The target is a nucleoside phosphorylase from Actinomycetes, possibly a single domain of the enzyme.

Target sequence: MFLEELIAMGARKLVAVGGAGTLVPELVLGHAVVVDSAVRDEGTSFHYLPPGRITEADPHGVDVLSRILDEAAVPYVVGRSWTTDAIYRETRTRVDRRRAEGCLVVEMEASAFIAVARYRADLGVRFAQLLLAADSLAGEAWEHRGWTTARQAREGLFQLAARAALAL

Starting minibinder sequence: NKSLLKFSESHIIVDFPNPPKINIEAVLDAIGEAYRILMEEAEKSDDDDKDKIFRIVVKAGGEQILVILSVSN

Folding the sequences together gives this model.
């Protein structure tokens, strides 16, 4: 998946939804995560932004997603992701470092998406990202919406992300 | 509004060629239908990453191009 290709096609309001591994079990169980920052443990973001460990998401995207989730009474946290291109190297030492940096979840795209969106902000690009803690998608935080399976929870959160994209 | 869907190899395009009548509910319904189609195709796969990356591109004649991405675990 290539954000640059979509932007070249004229896309300007972009929302990403995806699963993520949980780094802090007490904070993300039964919650969606609205990404407000990401640790850049991958190479792509360095082609777009100056060197640095962390990149910040567009606060407008965070605000829009948060509002949509609040209006839907969906439990969520706003937080940092660890973006890595080497998921099989999630050693205890690396996990401890990322948790100390405030990372709630781990996945493979967030810091690259943020970097591309920030690089293309002069074109009016807006970006938001919603992550789903994979091991908590069934039966609990979602039951009052009829989201009793992981698939139902993913579909429901996807439709809320669609509302957010329209509101960016 | 299945008639508004255009399929490519990597994404579904929802195209509203007459923008003055864009109804938010119709857009959300079309996006939901596109998502359900993509999920049905993913269920036919026995790959562990069934939540494959999808692209739903919404095009409105008024330049409002929306992209919703579903990123695999």
């Amino acid at each position: 998946m290539f954000l640059e290709e979509l932007i070249a096609m004229g896309a300007r309001k972009l929302v990403a939804v995806g699963g993520a591994g949980t780094l802090v079990p007490e904070l993300v169980l039964g919650h969606a995560v609205v990404v407000d920052s990401a640790v850049r443990d991958e190479g792509t973001s360095f082609h777009y932004l100056p060197p640095g460990r962390i990149t910040e998401a567009d606060p407008h995207g965070v605000d829009v997603l948060s509002r949509i989730l609040d209006e839907a009474a969906v439990p969520y946290v706003v937080g940092r992701s660890w973006t890595t291109d080497a998921i099989y190297r999630e050693t205890r030492t690396r996990v401890d470092r990322r948790r100390a940096e405030g990372c709630l979840v781990v996945e493979m795209e967030a810091s690259a998406f943020i970097a591309v969106a920030r690089y293309r902000a002069d074109l009016g690009v807006r970006f938001a990202q919603l992550l789903l803690a994979a091991d908590s998608l069934a039966g609990e935080a979602w039951e009052h919406r009829g989201w009793t399976t992981a698939r139902q929870a993913r579909e429901g959160l996807f439709q809320l992300a669609a509302r957010a994209a329209l509101a960016l | 509004n299945k008639s508004l869907l255009k399929f490519s190899e990597s994404h579904i395009i929802v195209d509203f060629p007459n923008p003055p009548k864009i109804n938010i509910e119709a857009v959300l319904d079309a996006i939901g239908e596109a998502y359900r189609i993509l999920m049905e195709e993913a269920e036919k796969s026995d790959d562990d990453d069934k939540d494959k990356i999808f692209r739903i591109v919404v095009k409105a004649g008024g330049e409002q191009i929306l992209v919703i991405l579903s990123v695999s675990n």

All structures and effects on binding described here come from computation rather than experiment.

## Mutant 1: E43K and L69Q

E43, on the binder's first helix, forms a salt bridge with target R151. L69, on its fourth strand, makes backbone hydrogen bonds with target V15 and V17 and packs against A16. Together, E43K and L69Q are predicted to be deleterious, and the starting design is retained. No reliable binding mode emerges. Lysine could repel R151, and glutamine could be poorly suited to nonpolar surroundings.

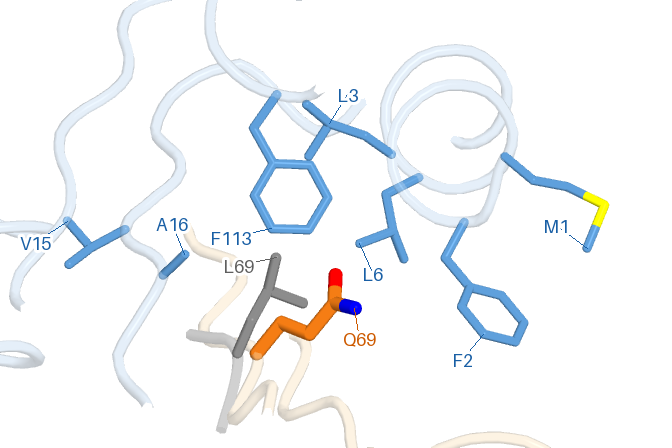
Binder substitution L69Q near target L3, L6, V15, A16 and F113, with the old side chain in gray, the new one in orange and target residues in blue. The close-ups each come from a single predicted structure, whose polar contacts are dashed; the text goes by what most predictions agree on, which may be fewer bonds.

## Mutant 2: R55M and L66I

R55, on the binder's third strand, pairs with target E5 and rests against L6, while L66, on the fourth, touches target K13 and L166. The substitutions are predicted to be neutral and are not kept. M55 gives up the salt bridge but reaches target F2, and I66 adds A165 to its neighbors. New nonpolar contact may offset the lost charge pair.

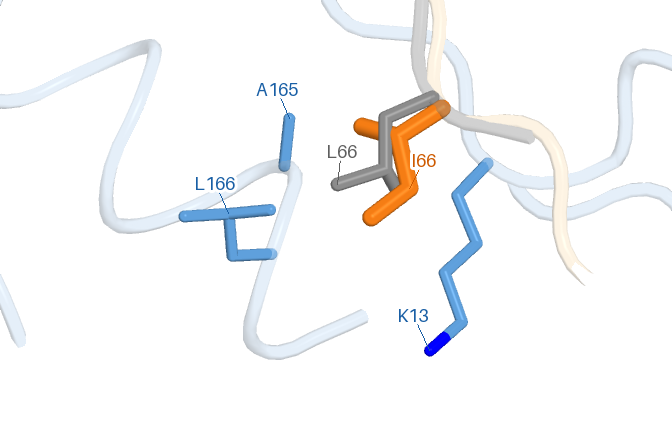
Binder substitution L66I beside target K13, A165 and L166.

## Mutant 3: L28E and Q64A

Binder L28 lies on the first helix, against target A162, R163 and L166. Q64, on the fourth strand, only grazes target K13. This mutant is expected to be a weaker binder than the starting design and is set aside. Its placement is uncertain, but a charge in the largely nonpolar site of L28 is a plausible cause, despite the nearby arginine.

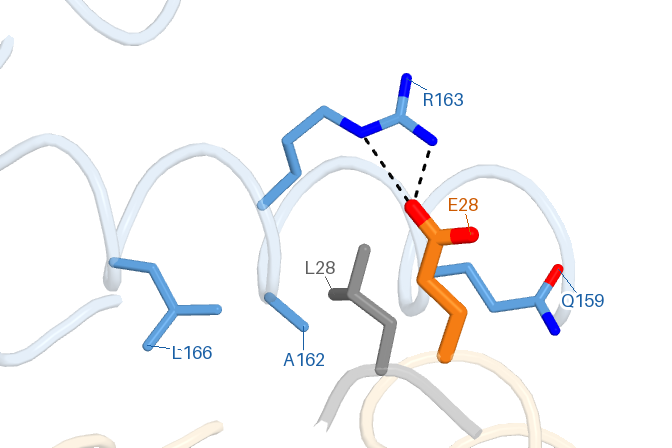
Binder substitution L28E beside target Q159, A162, R163 and L166.

## Mutant 4: R55I and L69I

Isoleucine replaces both binder R55, the partner of target E5 and L6, and binder L69, which lies along target V15 to V17. The pair is predicted to destabilize the complex, so the starting design stands. No dependable model of the complex is obtained. The lost salt bridge or the altered branching at position 69 could be responsible.

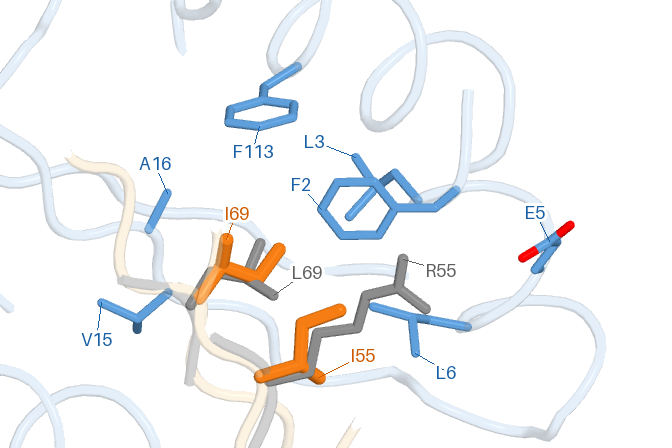
Binder substitutions L69I and R55I near target F2, L3, E5, L6, V15, A16 and F113.

## Mutant 5: V67L and S72H

Binder V67 packs against target L6, A11 and L14, and its backbone bonds to K13 and V15. S72, in the loop after the fourth strand, brushes target G19 and E109. The combination is predicted to be strongly beneficial and becomes the best design so far.

L67 now faces target V15, F158, A162 and A165, and H72 hydrogen bonds to the backbone of G19. The fourth strand appears to have slipped by one residue, since binder positions 66, 68 and 70 take over the backbone pairing of 67, 69 and 71. Because side chains alternate between the faces of a strand, this turns position 67 toward the target's C-terminal helix, where leucine may fill the space well. Binder Q64 also gains a backbone bond to target R12, and I68 reaches F113. Neither substitution can be credited alone.

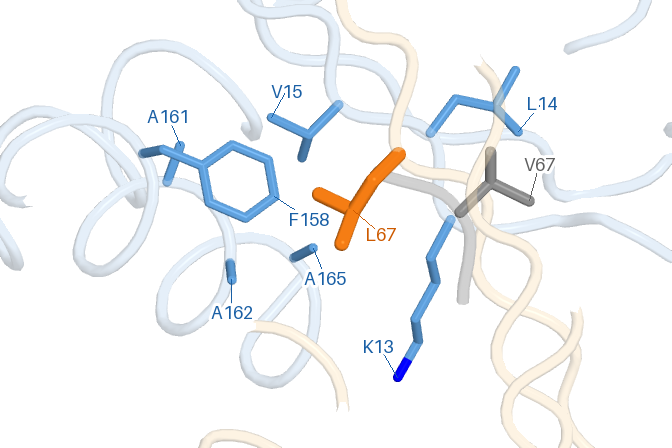
Binder substitution V67L among target K13, L14, V15, F158, A161, A162 and A165.

## Mutant 6: E25R and Y35F

On the first helix of the best design so far, E25 forms a salt bridge with target R163, and Y35 packs against target E155 and F158. Changing both is predicted to destabilize the complex severely, and the mutant is discarded. The binder has no well-defined placement. Arginine probably repels R163, while the loss of the tyrosine hydroxyl may matter at a partly polar site.

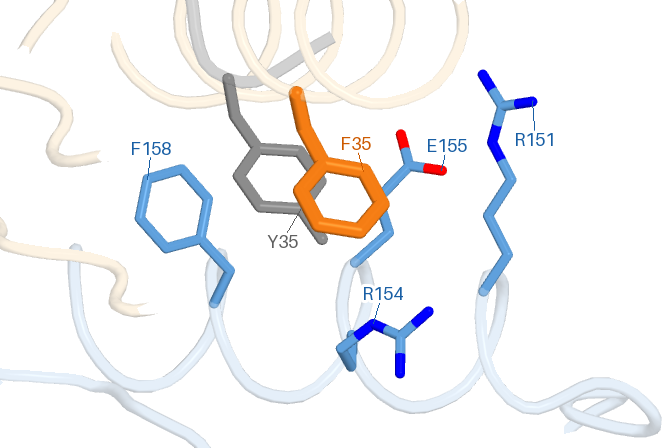
Binder substitution Y35F beside target R151, R154, E155 and F158.

## Mutant 7: L28Q and Y35L

Binder L28 covers target A162, R163 and L166, and Y35 meets E155 and F158 along the same target helix. A much weaker binder is expected, so neither substitution is carried forward. The new contacts cannot be assigned reliably. Glutamine makes one site polar and leucine removes the ring from the other, which together may loosen the packing between the helices.

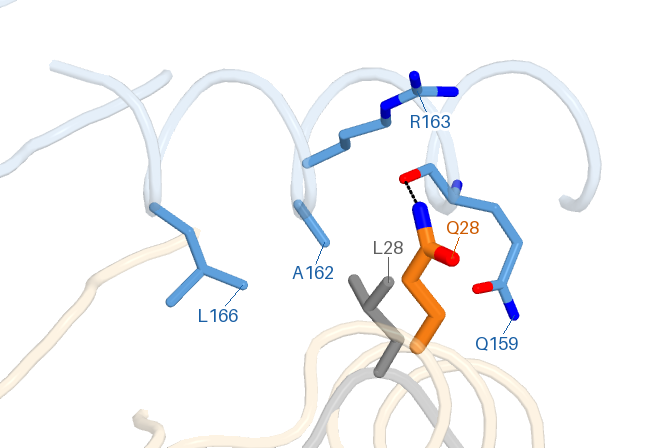
Binder substitution L28Q beside target Q159, A162, R163 and L166.

## Mutant 8: K59R and V71I

Neither K59, on the binder's third strand, nor V71, on its fourth, makes lasting contact with the target in the best design so far. These conservative substitutions are predicted to be deleterious and are dropped. The new side chains also stay off the target. Target E109 gains a hydrogen bond from binder S70 and loses contact with binder I53, but this does not clearly explain the result.

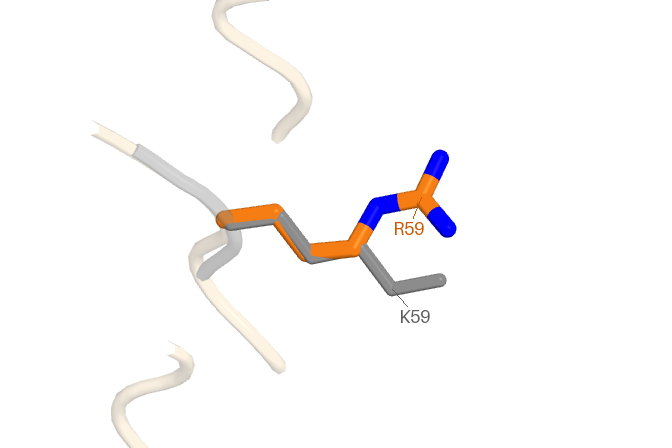
Binder substitution K59R, with no target residue close enough to be drawn.

## Mutant 9: R55I and S70I

Binder R55 now packs only against target L6, and S70 makes a backbone bond to target V17. Isoleucine at both positions is predicted to be neutral, leaving the best design so far unchanged. I55 still touches L6, and I70 keeps the backbone bond while adding target E109 and F113. Binder I53 loses E109, so packing may be redistributed rather than improved.

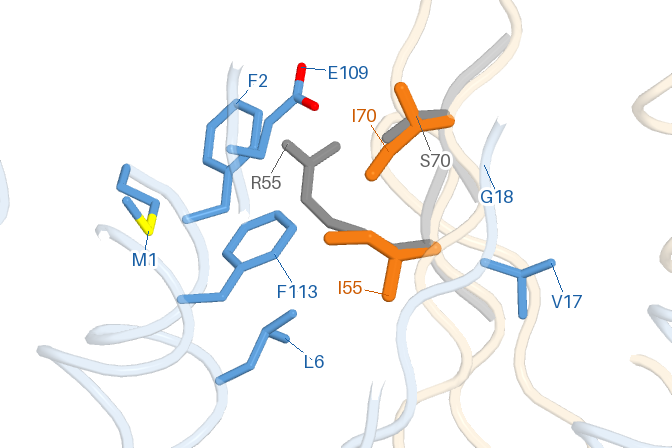
Binder substitutions S70I and R55I near target F2, L6, V17, G18, E109 and F113.

## Mutant 10: L28V and R55I

This mutant shortens binder L28, which touches target A162, R163 and L166, and again replaces R55 beside target L6. It is expected to be a weaker binder and is not retained. I55 touches target F2 and L6, while V28 contacts Q159 and R163 but no longer A162 or L166. Valine's shorter reach is the likelier cause, since R55I was also part of the neutral mutant 9.

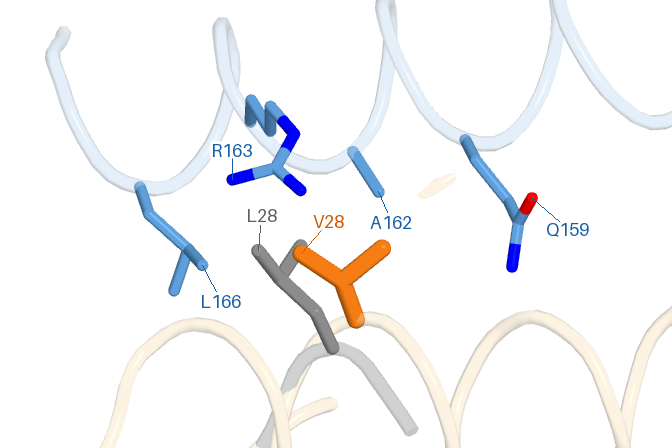
Binder substitution L28V near target Q159, A162, R163 and L166.

## Mutant 11: I31L and I68A

I31, on the binder's first helix, packs against target F158 and A162. Binder I68 pairs through its backbone with target V15 and V17, and its side chain meets A16 and F113. The substitutions are predicted to destabilize the complex and are discarded. L31 loses F158, and A68 keeps only the backbone bonds. Strand pairing seemingly needs the support of side-chain packing, although either loss could account for the effect.

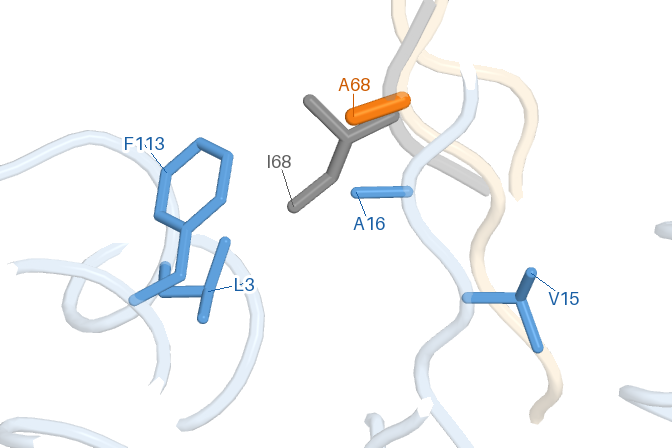
Binder substitution I68A near target L3, V15, A16 and F113.

## Mutant 12: G32M and Q64V

G32, on the binder's first helix, has no persistent target contact. Binder Q64 packs against target G10 and A11 and hydrogen bonds to the backbone of M9, R12 and K13. The pair is predicted to stabilize the complex, giving a new best design so far. M32 reaches target E155, F158 and Q159, while V64 keeps the G10 and A11 contacts and the bond to R12. Methionine plausibly fills unused space and favors the helix more than glycine does, and valine is well suited to a strand.

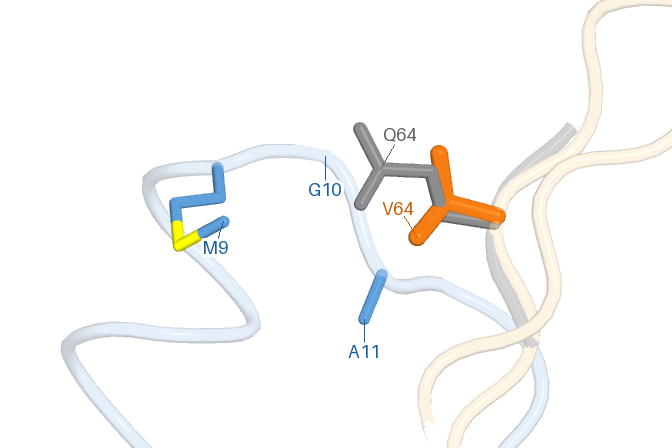
Binder substitution Q64V beside target M9, G10 and A11.

## Mutant 13: L66V and S70V

Binder L66 packs against target L6 and L14 and makes backbone bonds with K13 and V15, while S70 bonds to V17. Valine at both positions is predicted to be beneficial, and both substitutions are carried forward. V66 preserves the leucine's contacts, and V70 adds target E109, which binder I53 releases. Binder I56 also gains target F158, and I68 gains L3. Valine's preference for strands may steady the pairing, though isoleucine at position 70 brought no predicted gain in mutant 9, so branching there may not suffice.

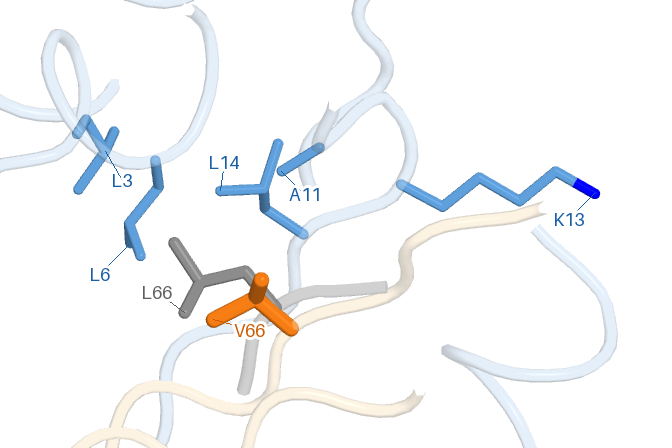
Binder substitution L66V among target L3, L6, A11, K13 and L14.

## Mutant 14: H11T and R55W

H11, on the binder's second strand, has no steady partner on the target, and binder R55 rests against target L6. This mutant is expected to be a stronger binder and becomes the best design so far. W55 spreads across target F2, L3 and L6, whereas T11 only skims F2. Binder V57 also gains L6, and D51 comes against the like-charged target E109. The broad indole ring probably covers the nonpolar N-terminal helix better than arginine, methionine or isoleucine, although H11T may contribute.

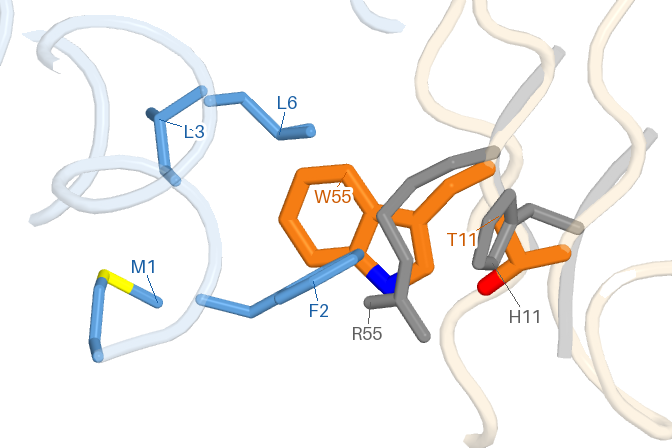
Binder substitutions R55W and H11T near target M1, F2, L3 and L6.

## Mutant 15: Y35R and L67Y

Binder Y35 lies against target E155 and F158, and L67 sits among target V15, F158, A162 and A165. The substitutions are predicted to be strongly deleterious and are not kept. Both new residues retain these neighbors, and Y67 even hydrogen bonds to the backbone of A162. However, binder I31 loses target L166, and binder R36 loses its salt bridge with E155. The bulky tyrosine may push the helices apart, or R35 may disturb its neighbor's charge pairing.

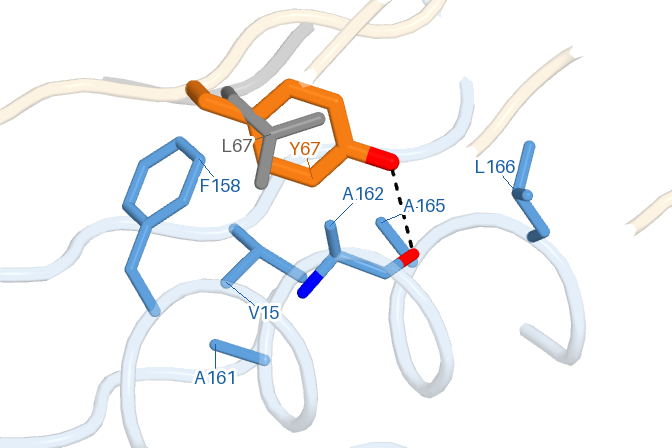
Binder substitution L67Y among target V15, F158, A161, A162, A165 and L166.

## The final design and the target's preferences

The best design overall is mutant 14, which carries H11T, G32M, R55W, Q64V, L66V, L67L's neighbors aside, as listed in full here: H11T, G32M, R55W, Q64V, L66V, V67L, S70V and S72H. It has a confidently modelled interface and is expected to be a much stronger binder than the starting design.

Final sequence: NKSLLKFSESTIIVDFPNPPKINIEAVLDAIMEAYRILMEEAEKSDDDDKDKIFWIVVKAGGEVIVLILVVHN

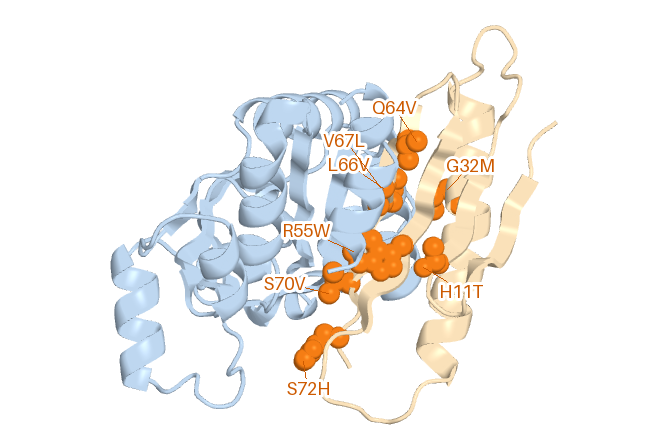
The final complex, with the target in pale blue, the binder in pale orange and side chains that differ from the start as orange spheres.

The predictions favor a binder strand that pairs with target R12 to V17 and carries nonpolar side chains on both faces: valine at 64, 66 and 70, isoleucine at 68 and leucine at 67. Against the target's C-terminal helix, they favor L28, I31, M32 and Y35, flanked by E25, R36 and E43, which complement target R163, E155 and R151. Over target F2, L3 and L6, they favor a large aromatic residue at binder position 55.

Because substitutions were made in pairs, individual preferences remain inferences. The predictions argue against polar or shorter residues at 28, replacing tyrosine at 35, alanine at 68, tyrosine at 67 and positive charges at 25 or 43.